Designing a nanobody against DsbC

The target was the disulphide bond corrector protein DsbC from Hydrocarboniphaga, possibly a single domain of it.

Target sequence: MLAASLMLTAACPADAGSLLKPRDSAPAILPVNDAFQLQPVLWRDGKLDISLDIAPGCYLYRDKIQVEVLEPTGLKLGRVALPPGELHQDEHFGVVRVFRQQLAVQHRVDHPPQRLRIRYQGCAEGLVCYPPQVREVTVESLR

Starting nanobody sequence: EVQLVESGGGLVQAGGSLRLSCVASGIIVEKHYLAWYRQPPGNERDWVATIFKERKYYADSVKGRFTVSRDNAKNTLYLQMNSLEPEDTATYYCWDFFLDIWGQGTLVTVSS

Predicted complex (target, then binder):
């Protein structure tokens, strides 16, 4: 004869002082082309316009910006003057100069370039750094 | 003289698991900024996961399925890949940010 035993539920007491907080989600890490958006490259009246939009919380290293003419061969831009940028204490490289929000470059070149190679590198601050980017682009010549 | 060597790739059925290894020489992985990237056939390299100091970050497409880790005694970076999907088919690379060096890659093929 089996004796029926009443099972008393003995759940471990929940911590009376603890409420579940909303879980902090990890910050979204943008794809590199969303973090750094290279705008159409324009040439008008002897001025080459190169613009990179930079997402909030991201920055580009000034010293990693390079611009080179691919076509026509033999056309040189000379030294492309970059804005000074702002000083940044970088967790990786120490004190460096960076761009935030936007990098806009205007460079005088009398003959319209057709294709450029543009190099840049940056990070999402406090999150990730991206590999160097190499973009080969067609220049849009405007009247 | 610095080298990163990936291994552990192969053919696996969807829903399966693989663990990739990246053995480093010439650097101390504990002190470096390391990441996994993947390149699907005919496509650009896509970021997968990053480890730096105590922090780990994942692309949305792999979050909850992949885990990055390291074994400092073996000087090795790992990528544990679970619940694999055909879209995970790619060559997987490890990358060092400080030196801008890549391994040779290891191919992962996920069949349906």
């Amino acid at each position: 004869m089996l004796a029926a035993s009443l099972m008393l539920t003995a759940a471990c007491p929940a911590d009376a002082g603890s409420l579940l907080k909303p879980r902090d989600s990890a910050p979204a890490i943008l794809p590199v082309n969303d973090a750094f958006q290279l705008q159409p490259v324009l040439w008008r009246d002897g001025k080459l316009d190169i613009s990179l939009d930079i997402a909030p919380g991201c920055y580009l290293y000034r010293d990693k910006i390079q611009v080179e003419v691919l076509e026509p061969t033999g056309l040189k831009l000379g030294r492309v003057a970059l804005p000074p940028g702002e000083l940044h204490q970088d967790e990786h490289f120490g004190v460096v100069r960076v761009f935030r929000q936007q990098l806009a470059v205007q460079h005088r070149v009398d003959h319209p370039p057709q294709r450029l190679r543009i190099r840049y590198q940056g990070c999402a601050e406090g999150l990730v750094c991206y590999p160097p980017q190499v973009r080969e682009v067609t220049v849009e010549s405007l009247r | 003289e610095v080298q990163l060597v990936e291994s552990g790739g192969g053919l696996v059925q969807a829903g399966g698991s693989l663990r990739l290894s990246c053995v480093a020489s010439g650097i101390i992985v504990e002190k470096h900024y390391l990441a996994w990237y993947r390149q699907p056939p005919g496509n650009e390299r896509d970021w997968v996961a990053t480890i730096f100091k105590e922090r780990k970050y994942y692309a949305d497409s792999v979050k909850g399925r992949f885990t990055v880790s390291r074994d400092n005694a073996k000087n090795t970076l790992y990528l544990q890949m679970n619940s694999l999907e055909p879209e995970d088919t790619a060559t997987y690379y490890c990358w060092d940010f400080f030196l801008d060096i890549w391994g040779q890659g290891t191919l992962v093929t996920v069949s349906s």

The site centred on the target's strand residues Leu127, Val128, Cys129 and Tyr130, with Gly126 before them and Pro131 and Pro132 after. Gln121, also in a strand, and the loop residues Ile29, Glu91, His92 and Phe93 completed a largely nonpolar surface. All structures and binding outcomes here were predicted by computer, and none was measured.

Residues are numbered sequentially along each chain, not by an antibody scheme. At the start, the binder's CDR1 touched the strand, CDR2 stretched from there to Glu91 and His92, and CDR3 ran from His92 and Phe93 to the prolines, with framework residues alongside. Each trial mutated the best binder so far, the working design, and was compared with it. Mutations were carried forward only when predicted binding improved.

Trial 1. Asp100Glu was predicted to weaken binding greatly. The binder's Asp100, in CDR3, had rested against the target's Pro132, and the variant could not be placed reliably on the target. Glutamate keeps the negative charge and adds one methylene, so length or shape may have mattered here, although a single contact hardly explains so large a loss.

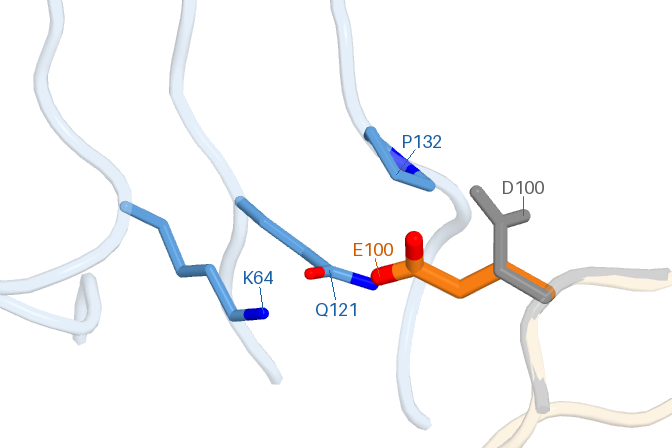
Asp100Glu overlaid on the earlier pose near Lys64, Gln121 and Pro132, with the old side chain gray, the new one orange and target residues blue. The close-ups each come from a single predicted structure, whose polar contacts are dashed; the text counts only contacts that most of the models share.

Trial 2. The effect of Tyr33Trp/Lys53Ser/Phe97Leu on predicted binding was a large reduction, with no dependable pose. In CDR1, Tyr33 had touched the target's Val128 and Cys129 and hydrogen-bonded to the Cys129 backbone. Lys53 in CDR2 had formed a salt bridge with the target's Glu91, and Phe97 in CDR3 had lain against its His92, Phe93 and Cys129. A larger ring, a lost charge and a lost ring arrived together, so none could be blamed individually.

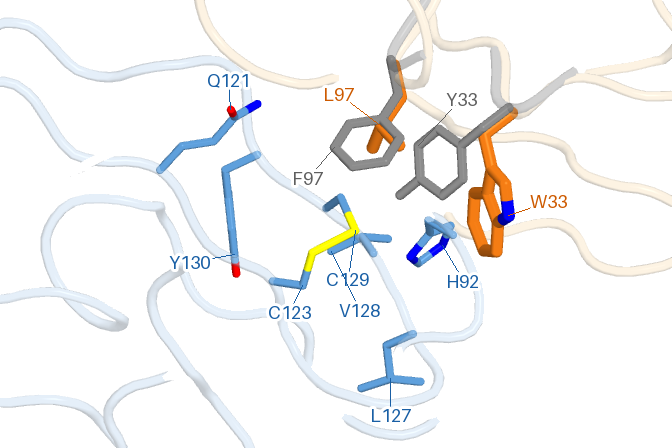
Phe97Leu and Tyr33Trp overlaid on the earlier pose, with target residues including His92, Val128 and Cys129.

Trial 3. Lys56Ile/Phe97Leu/Leu99Gly made the binder bind far worse in the model, again without a trustworthy pose. Neither Lys56 in CDR2 nor Leu99 in CDR3 had held a steady target contact. Suspicion therefore fell on Phe97Leu, shared with the previous trial, though a glycine could also have loosened CDR3.

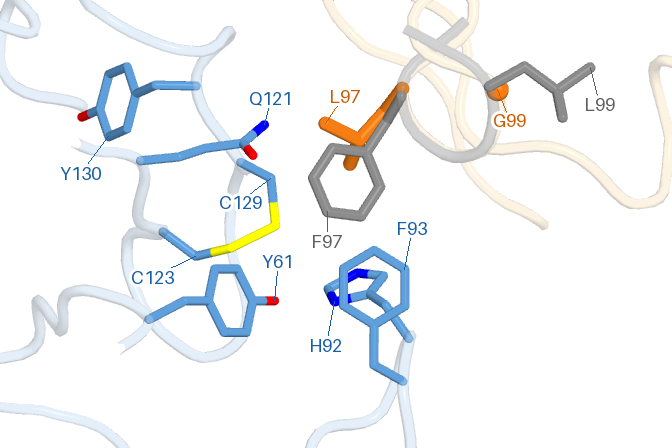
Phe97Leu and Leu99Gly overlaid on the earlier pose, with target residues including His92, Phe93 and Cys129.

Trial 4. With Phe98Leu, predicted binding improved. This CDR3 position exchanged its contact with the target's His92 for one with Phe93, while the binder's Tyr33 gained a contact with His92. Leucine is hydrophobic but smaller and more flexible than phenylalanine, and it may have let the binder settle more closely against this target loop. The variant became the working design.

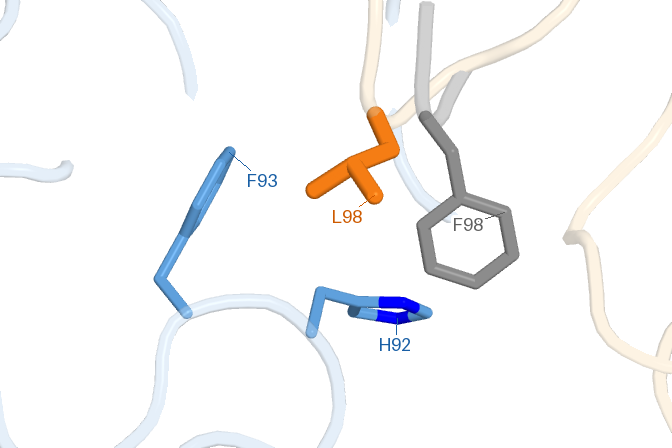
Phe98Leu beside the target's His92 and Phe93.

Trial 5. Phe97Asn was expected to weaken binding sharply. In the working design, the binder's Phe97 sat among the target's Tyr61, His92, Phe93, Cys123 and Cys129, a patch of rings and sulphur atoms. With asparagine, no convincing complex emerged. A short polar amide probably could neither fill that space nor recover the cost of shedding its water.

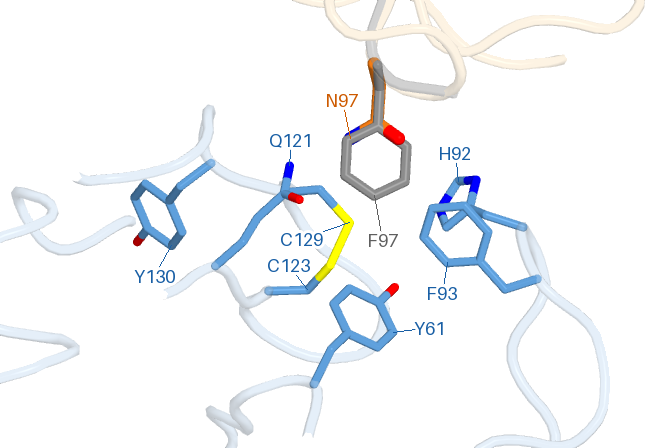
Phe97Asn overlaid on the earlier pose, with target residues including Tyr61, Phe93 and Cys123.

Trial 6. The computed effect of Phe97Leu alone was a large reduction in binding, and the pose was again uncertain. Leucine kept the nonpolar character but gave up the flat ring that had reached the target's Tyr61 and Cys123. Hydrophobicity was apparently not enough with the neighbouring residues this binder had, and the mutation could plausibly account for trials 2 and 3.

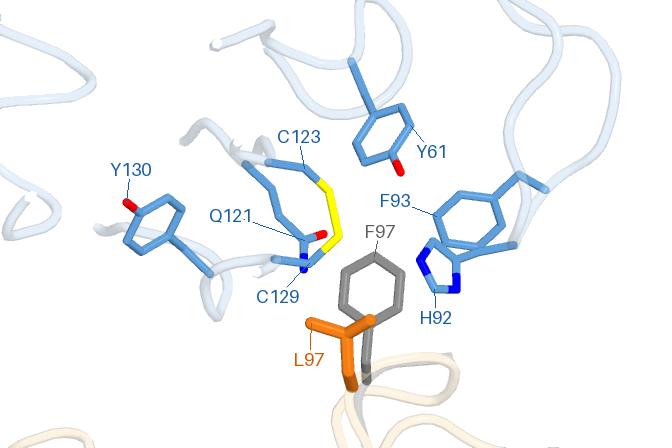
Phe97Leu overlaid on the earlier pose, with target residues including Tyr61, His92 and Cys123.

Trial 7. Tyr33His made the binder bind better, according to the prediction. Histidine kept the contacts with the target's His92 and Cys129 and the hydrogen bond to the Cys129 backbone, but let go of Val128. The binder's Thr50 now touched Val128, and its Trp95 reached Cys129. The smaller ring may have allowed these neighbours nearer the strand while preserving the polar anchor. His33 entered the working design.

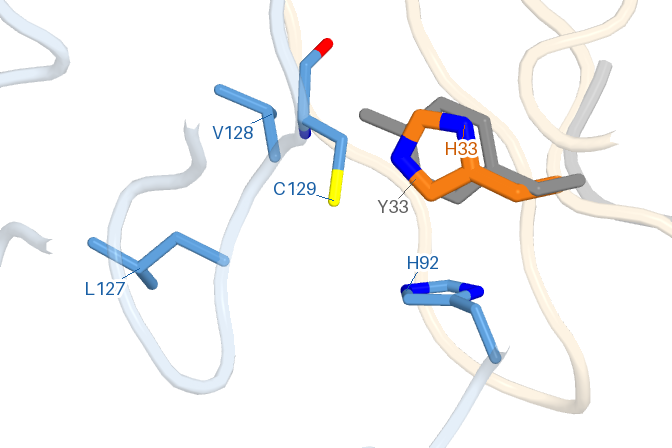
Tyr33His with the target's His92, Leu127, Val128 and Cys129.

Trial 8. After Tyr57Leu, predicted binding stayed about the same. Leucine at this CDR2 position still covered the target's Leu127 and Val128, but lost tyrosine's hydrogen bond to the Gly126 backbone. The binder's Arg55 took over that bond, and its His33 gained one to the target's His92. These may have compensated, leaving the tyrosine dispensable, but the mutation was not kept.

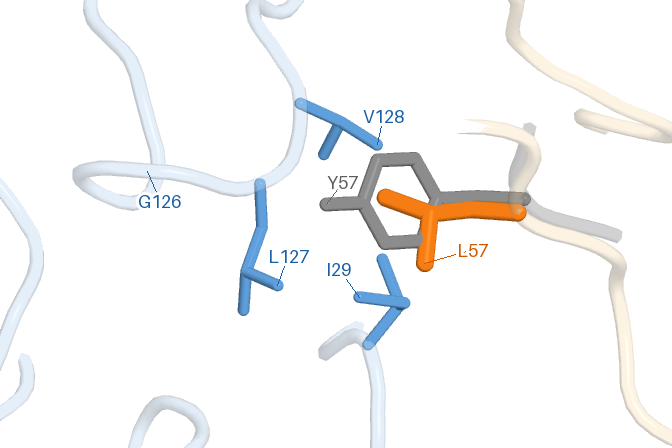
Tyr57Leu with the target's Ile29, Gly126, Leu127 and Val128.

Trial 9. Phe52Ala was predicted to weaken binding severely. The CDR2 ring had lain against the target's Glu91 and His92, whereas alanine made no lasting contact. The framework's Trp47 also lost the target's Val128, and a new contact between the binder's Leu98 and the target's His92 did not make up for it. A methyl group was presumably too small to cover this loop.

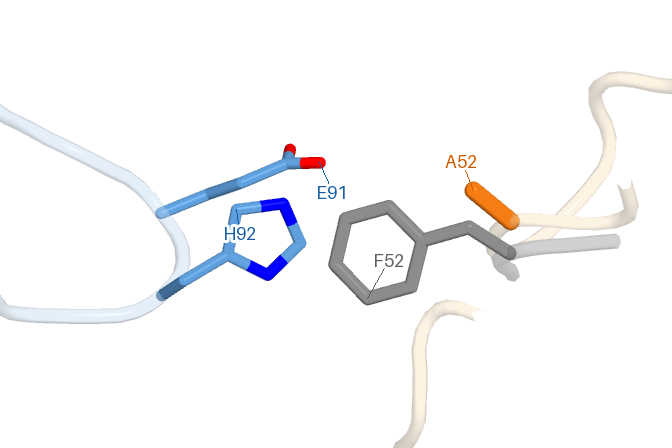
Phe52Ala beside the target's Glu91 and His92.

Trial 10. The modelled effect of Phe52Leu/Arg55Thr/Tyr57Arg was a steep reduction in binding, with no reliable placement. These CDR2 mutations removed the ring against the target's Glu91 and His92, ended Arg55's salt bridge with Glu91, and put a charge where tyrosine had met Gly126, Leu127 and Val128. Any of them could have contributed.

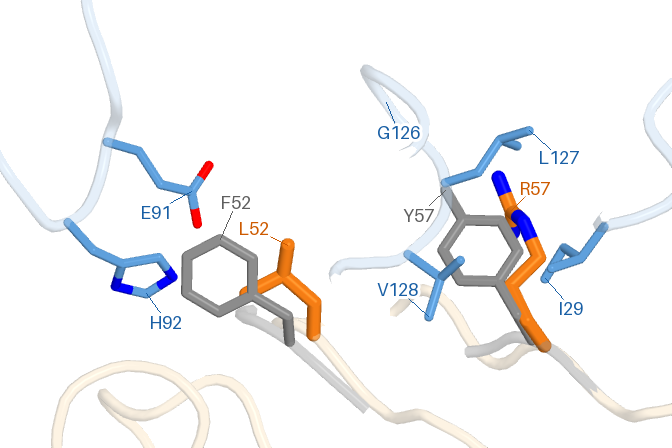
Tyr57Arg and Phe52Leu with target residues including Glu91, His92, Leu127 and Val128.

Trial 11. His32Arg left the binder binding about as well as before in the model. Neither side chain at this CDR1 position made steady contact with the target, which probably explained the tolerance. The binder's Trp47 lost its contact with the target's Val128 at little apparent cost. The working design stayed as it was.

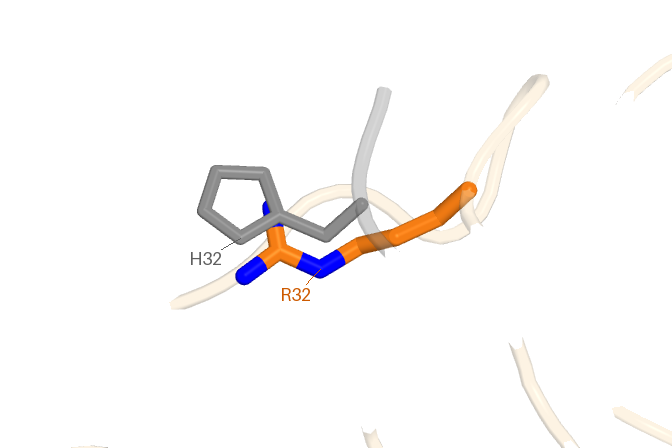
His32Arg, with no target residue close enough to be drawn.

Trial 12. With His32Arg/Tyr57Phe/Phe97Leu, predicted binding improved, and all three mutations joined the working design. Arg32 remained clear of the target. Phe57 kept the target's Leu127 and Val128, while the hydrogen bond to the Gly126 backbone passed to the binder's Arg55. Leu97 held the target's His92, Phe93 and Cys129 but not Tyr61 or Cys123, and the binder's Leu98 gained His92. No single mutation could take the credit. The lesson lay in the contrast with trial 6: leucine at 97 was now accommodated, perhaps because His33 had replaced the bulkier tyrosine against the same target residues.

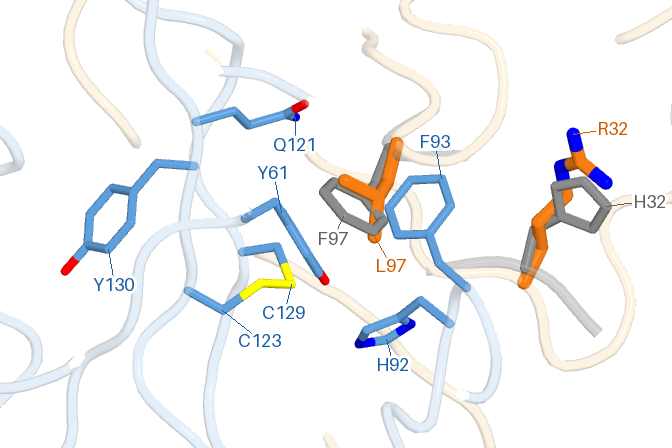
Phe97Leu and His32Arg with target residues including His92, Phe93 and Cys129.

Trial 13. Asp100Tyr was expected to weaken binding greatly. Tyrosine kept the contact with the target's Pro132, leaned on Gln121, and hydrogen-bonded to both Gln121 and Lys64, but the binder's Trp95 lost the target's Cys129. Extra contacts at the edge may have come at the expense of the central fit. As with glutamate, a side chain longer than aspartate seemed poorly suited.

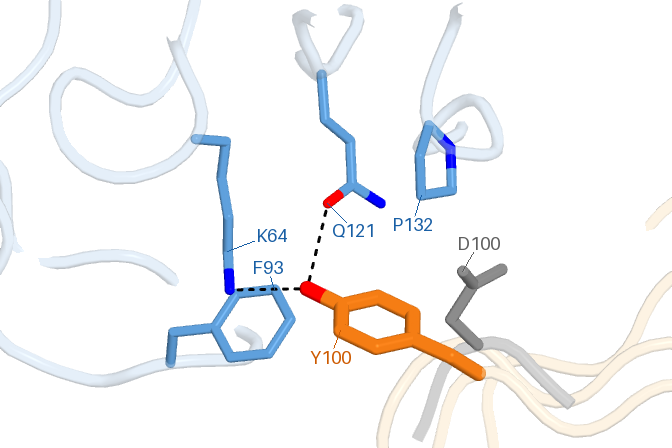
Asp100Tyr with the target's Lys64, Phe93, Gln121 and Pro132.

Trial 14. The effect of the reversion His33Tyr on predicted binding was a large reduction. The pose shifted, and tyrosine met the target's Ile29 and Val128 instead of His92 and Cys129, losing the backbone hydrogen bond. The binder's Thr50, Trp95 and Leu98 lost the target's Val128, Cys129 and His92, respectively. Tyrosine had made that hydrogen bond in designs carrying Phe97, so its poor fit here supported the idea that positions 33 and 97 were coupled.

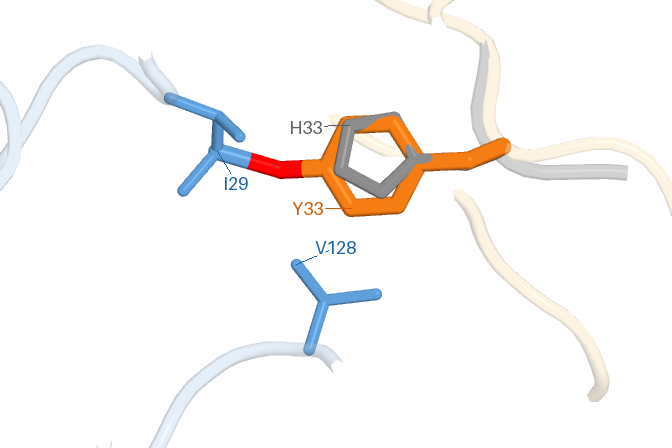
His33Tyr, with the old binder laid onto the new pose, near the target's Ile29 and Val128.

Trial 15. Arg55Lys/Trp95Val/Asp100Thr made the binder bind far worse in the prediction, and no credible pose remained. Arg55 had bonded to the target's Gly126 backbone, Trp95 in CDR3 had spanned its Cys129, Tyr130 and Pro131, and Asp100 had touched its Pro132. Replacing a broad indole with valine seemed a likely cause, but this was not tested alone.

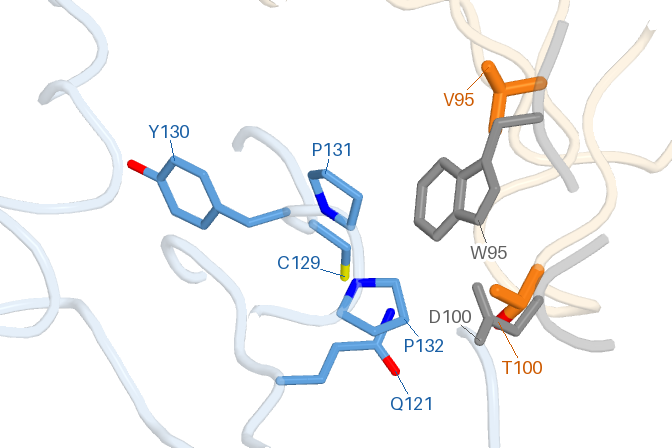
Trp95Val and Asp100Thr with target residues including Cys129, Tyr130, Pro131 and Pro132.

Trial 16. After Phe57Val, computed binding was essentially unchanged, and the mutation was not adopted. Valine kept the target's Val128 and traded Leu127 for Ile29, while the binder's Arg55 moved against Gly126 and Leu127. A smaller hydrophobic residue seemed sufficient, perhaps because the arginine covered what it left open.

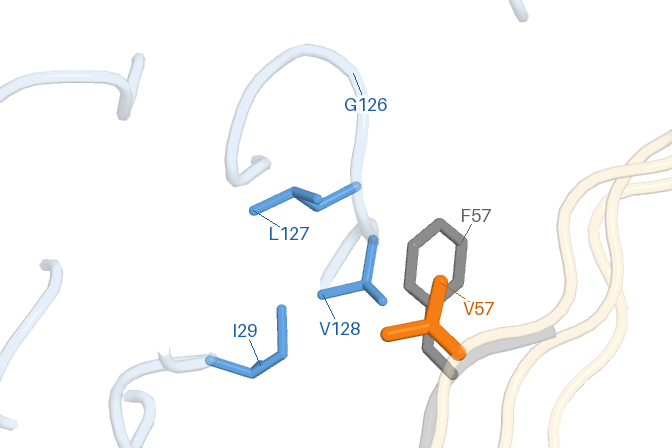
Phe57Val with the target's Ile29, Gly126, Leu127 and Val128.

Trial 17. Arg55Pro was predicted to weaken binding markedly. Proline could not supply arginine's hydrogen bond to the target's Gly126 backbone and made no steady contact. Farther away, the binder's Trp95 lost the target's Cys129 and its Leu98 lost His92. Proline also restricts the backbone, so a distorted CDR2 may have mattered as much as the missing bond.

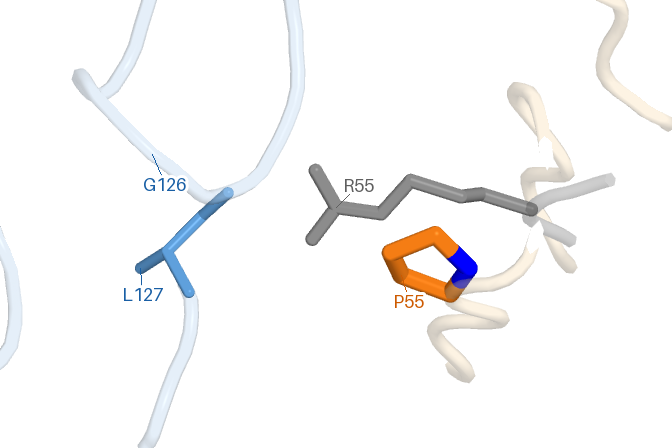
Arg55Pro near the target's Gly126 and Leu127.

Trial 18. The predicted effect of Phe57Arg was a reduction in binding. Arginine touched the target's Ile29, Leu127 and Val128, but the binder's Arg55 lost its bond to Gly126 and its Leu98 lost His92. Since tyrosine, leucine, phenylalanine and valine had all been tolerated, the likely problem was a positive charge on a nonpolar patch, close to Arg55.

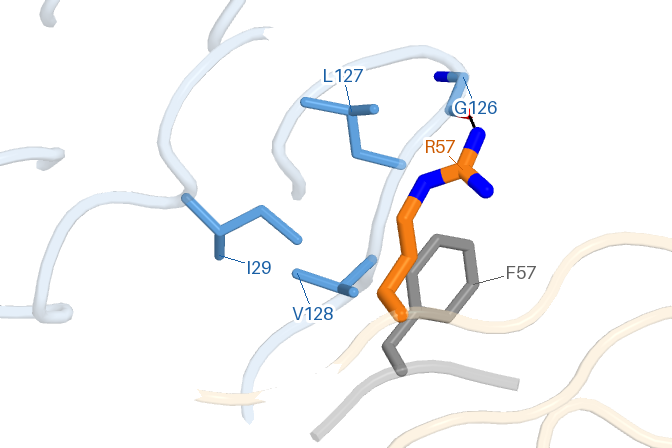
Phe57Arg with the target's Ile29, Gly126, Leu127 and Val128.

The best design overall came from trial 12 and differed from the start by His32Arg/Tyr33His/Tyr57Phe/Phe97Leu/Phe98Leu. Its interface was modelled with confidence, and its predicted binding was far better than the starting nanobody's.

Final sequence: EVQLVESGGGLVQAGGSLRLSCVASGIIVEKRHLAWYRQPPGNERDWVATIFKERKFYADSVKGRFTVSRDNAKNTLYLQMNSLEPEDTATYYCWDLLLDIWGQGTLVTVSS

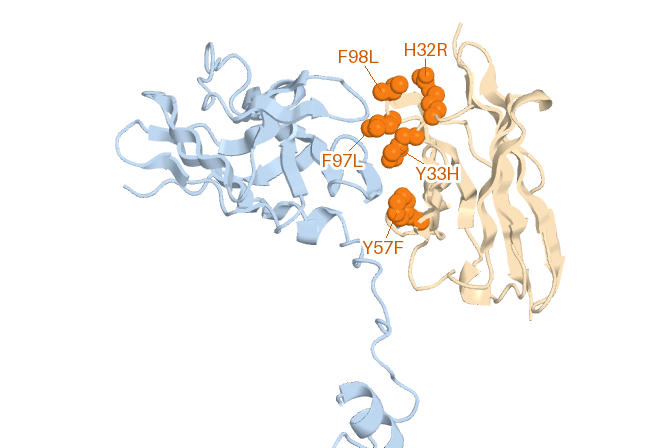
The final complex, with the target pale blue, the binder pale orange and side chains that differ from the start as orange spheres.

For this target, the predictions favoured a close, mostly nonpolar fit anchored by hydrogen bonds to the target's backbone, from the binder's His33 to Cys129 and from its Arg55 to Gly126. Against the target's Glu91, His92 and Phe93, they favoured a bulky ring at binder position 52, leucine over phenylalanine at 98, and a hydrophobic residue at 97, where leucine succeeded only in a design that also had His33. Position 57, over the target's Leu127 and Val128, accepted hydrophobic side chains of several sizes. The binder's Trp95, Tyr37 and Trp102 surrounded the target's Pro131, and its Trp47 and Thr50 met Val128, though none of these was mutated alone.

The predictions argued against alanine at binder position 52, proline at 55, arginine at 57, asparagine at 97, lengthening Asp100, and pairing Tyr33 with Leu97. They favoured preserving the fit around the target's His92 and Cys129 over adding contacts at the rim.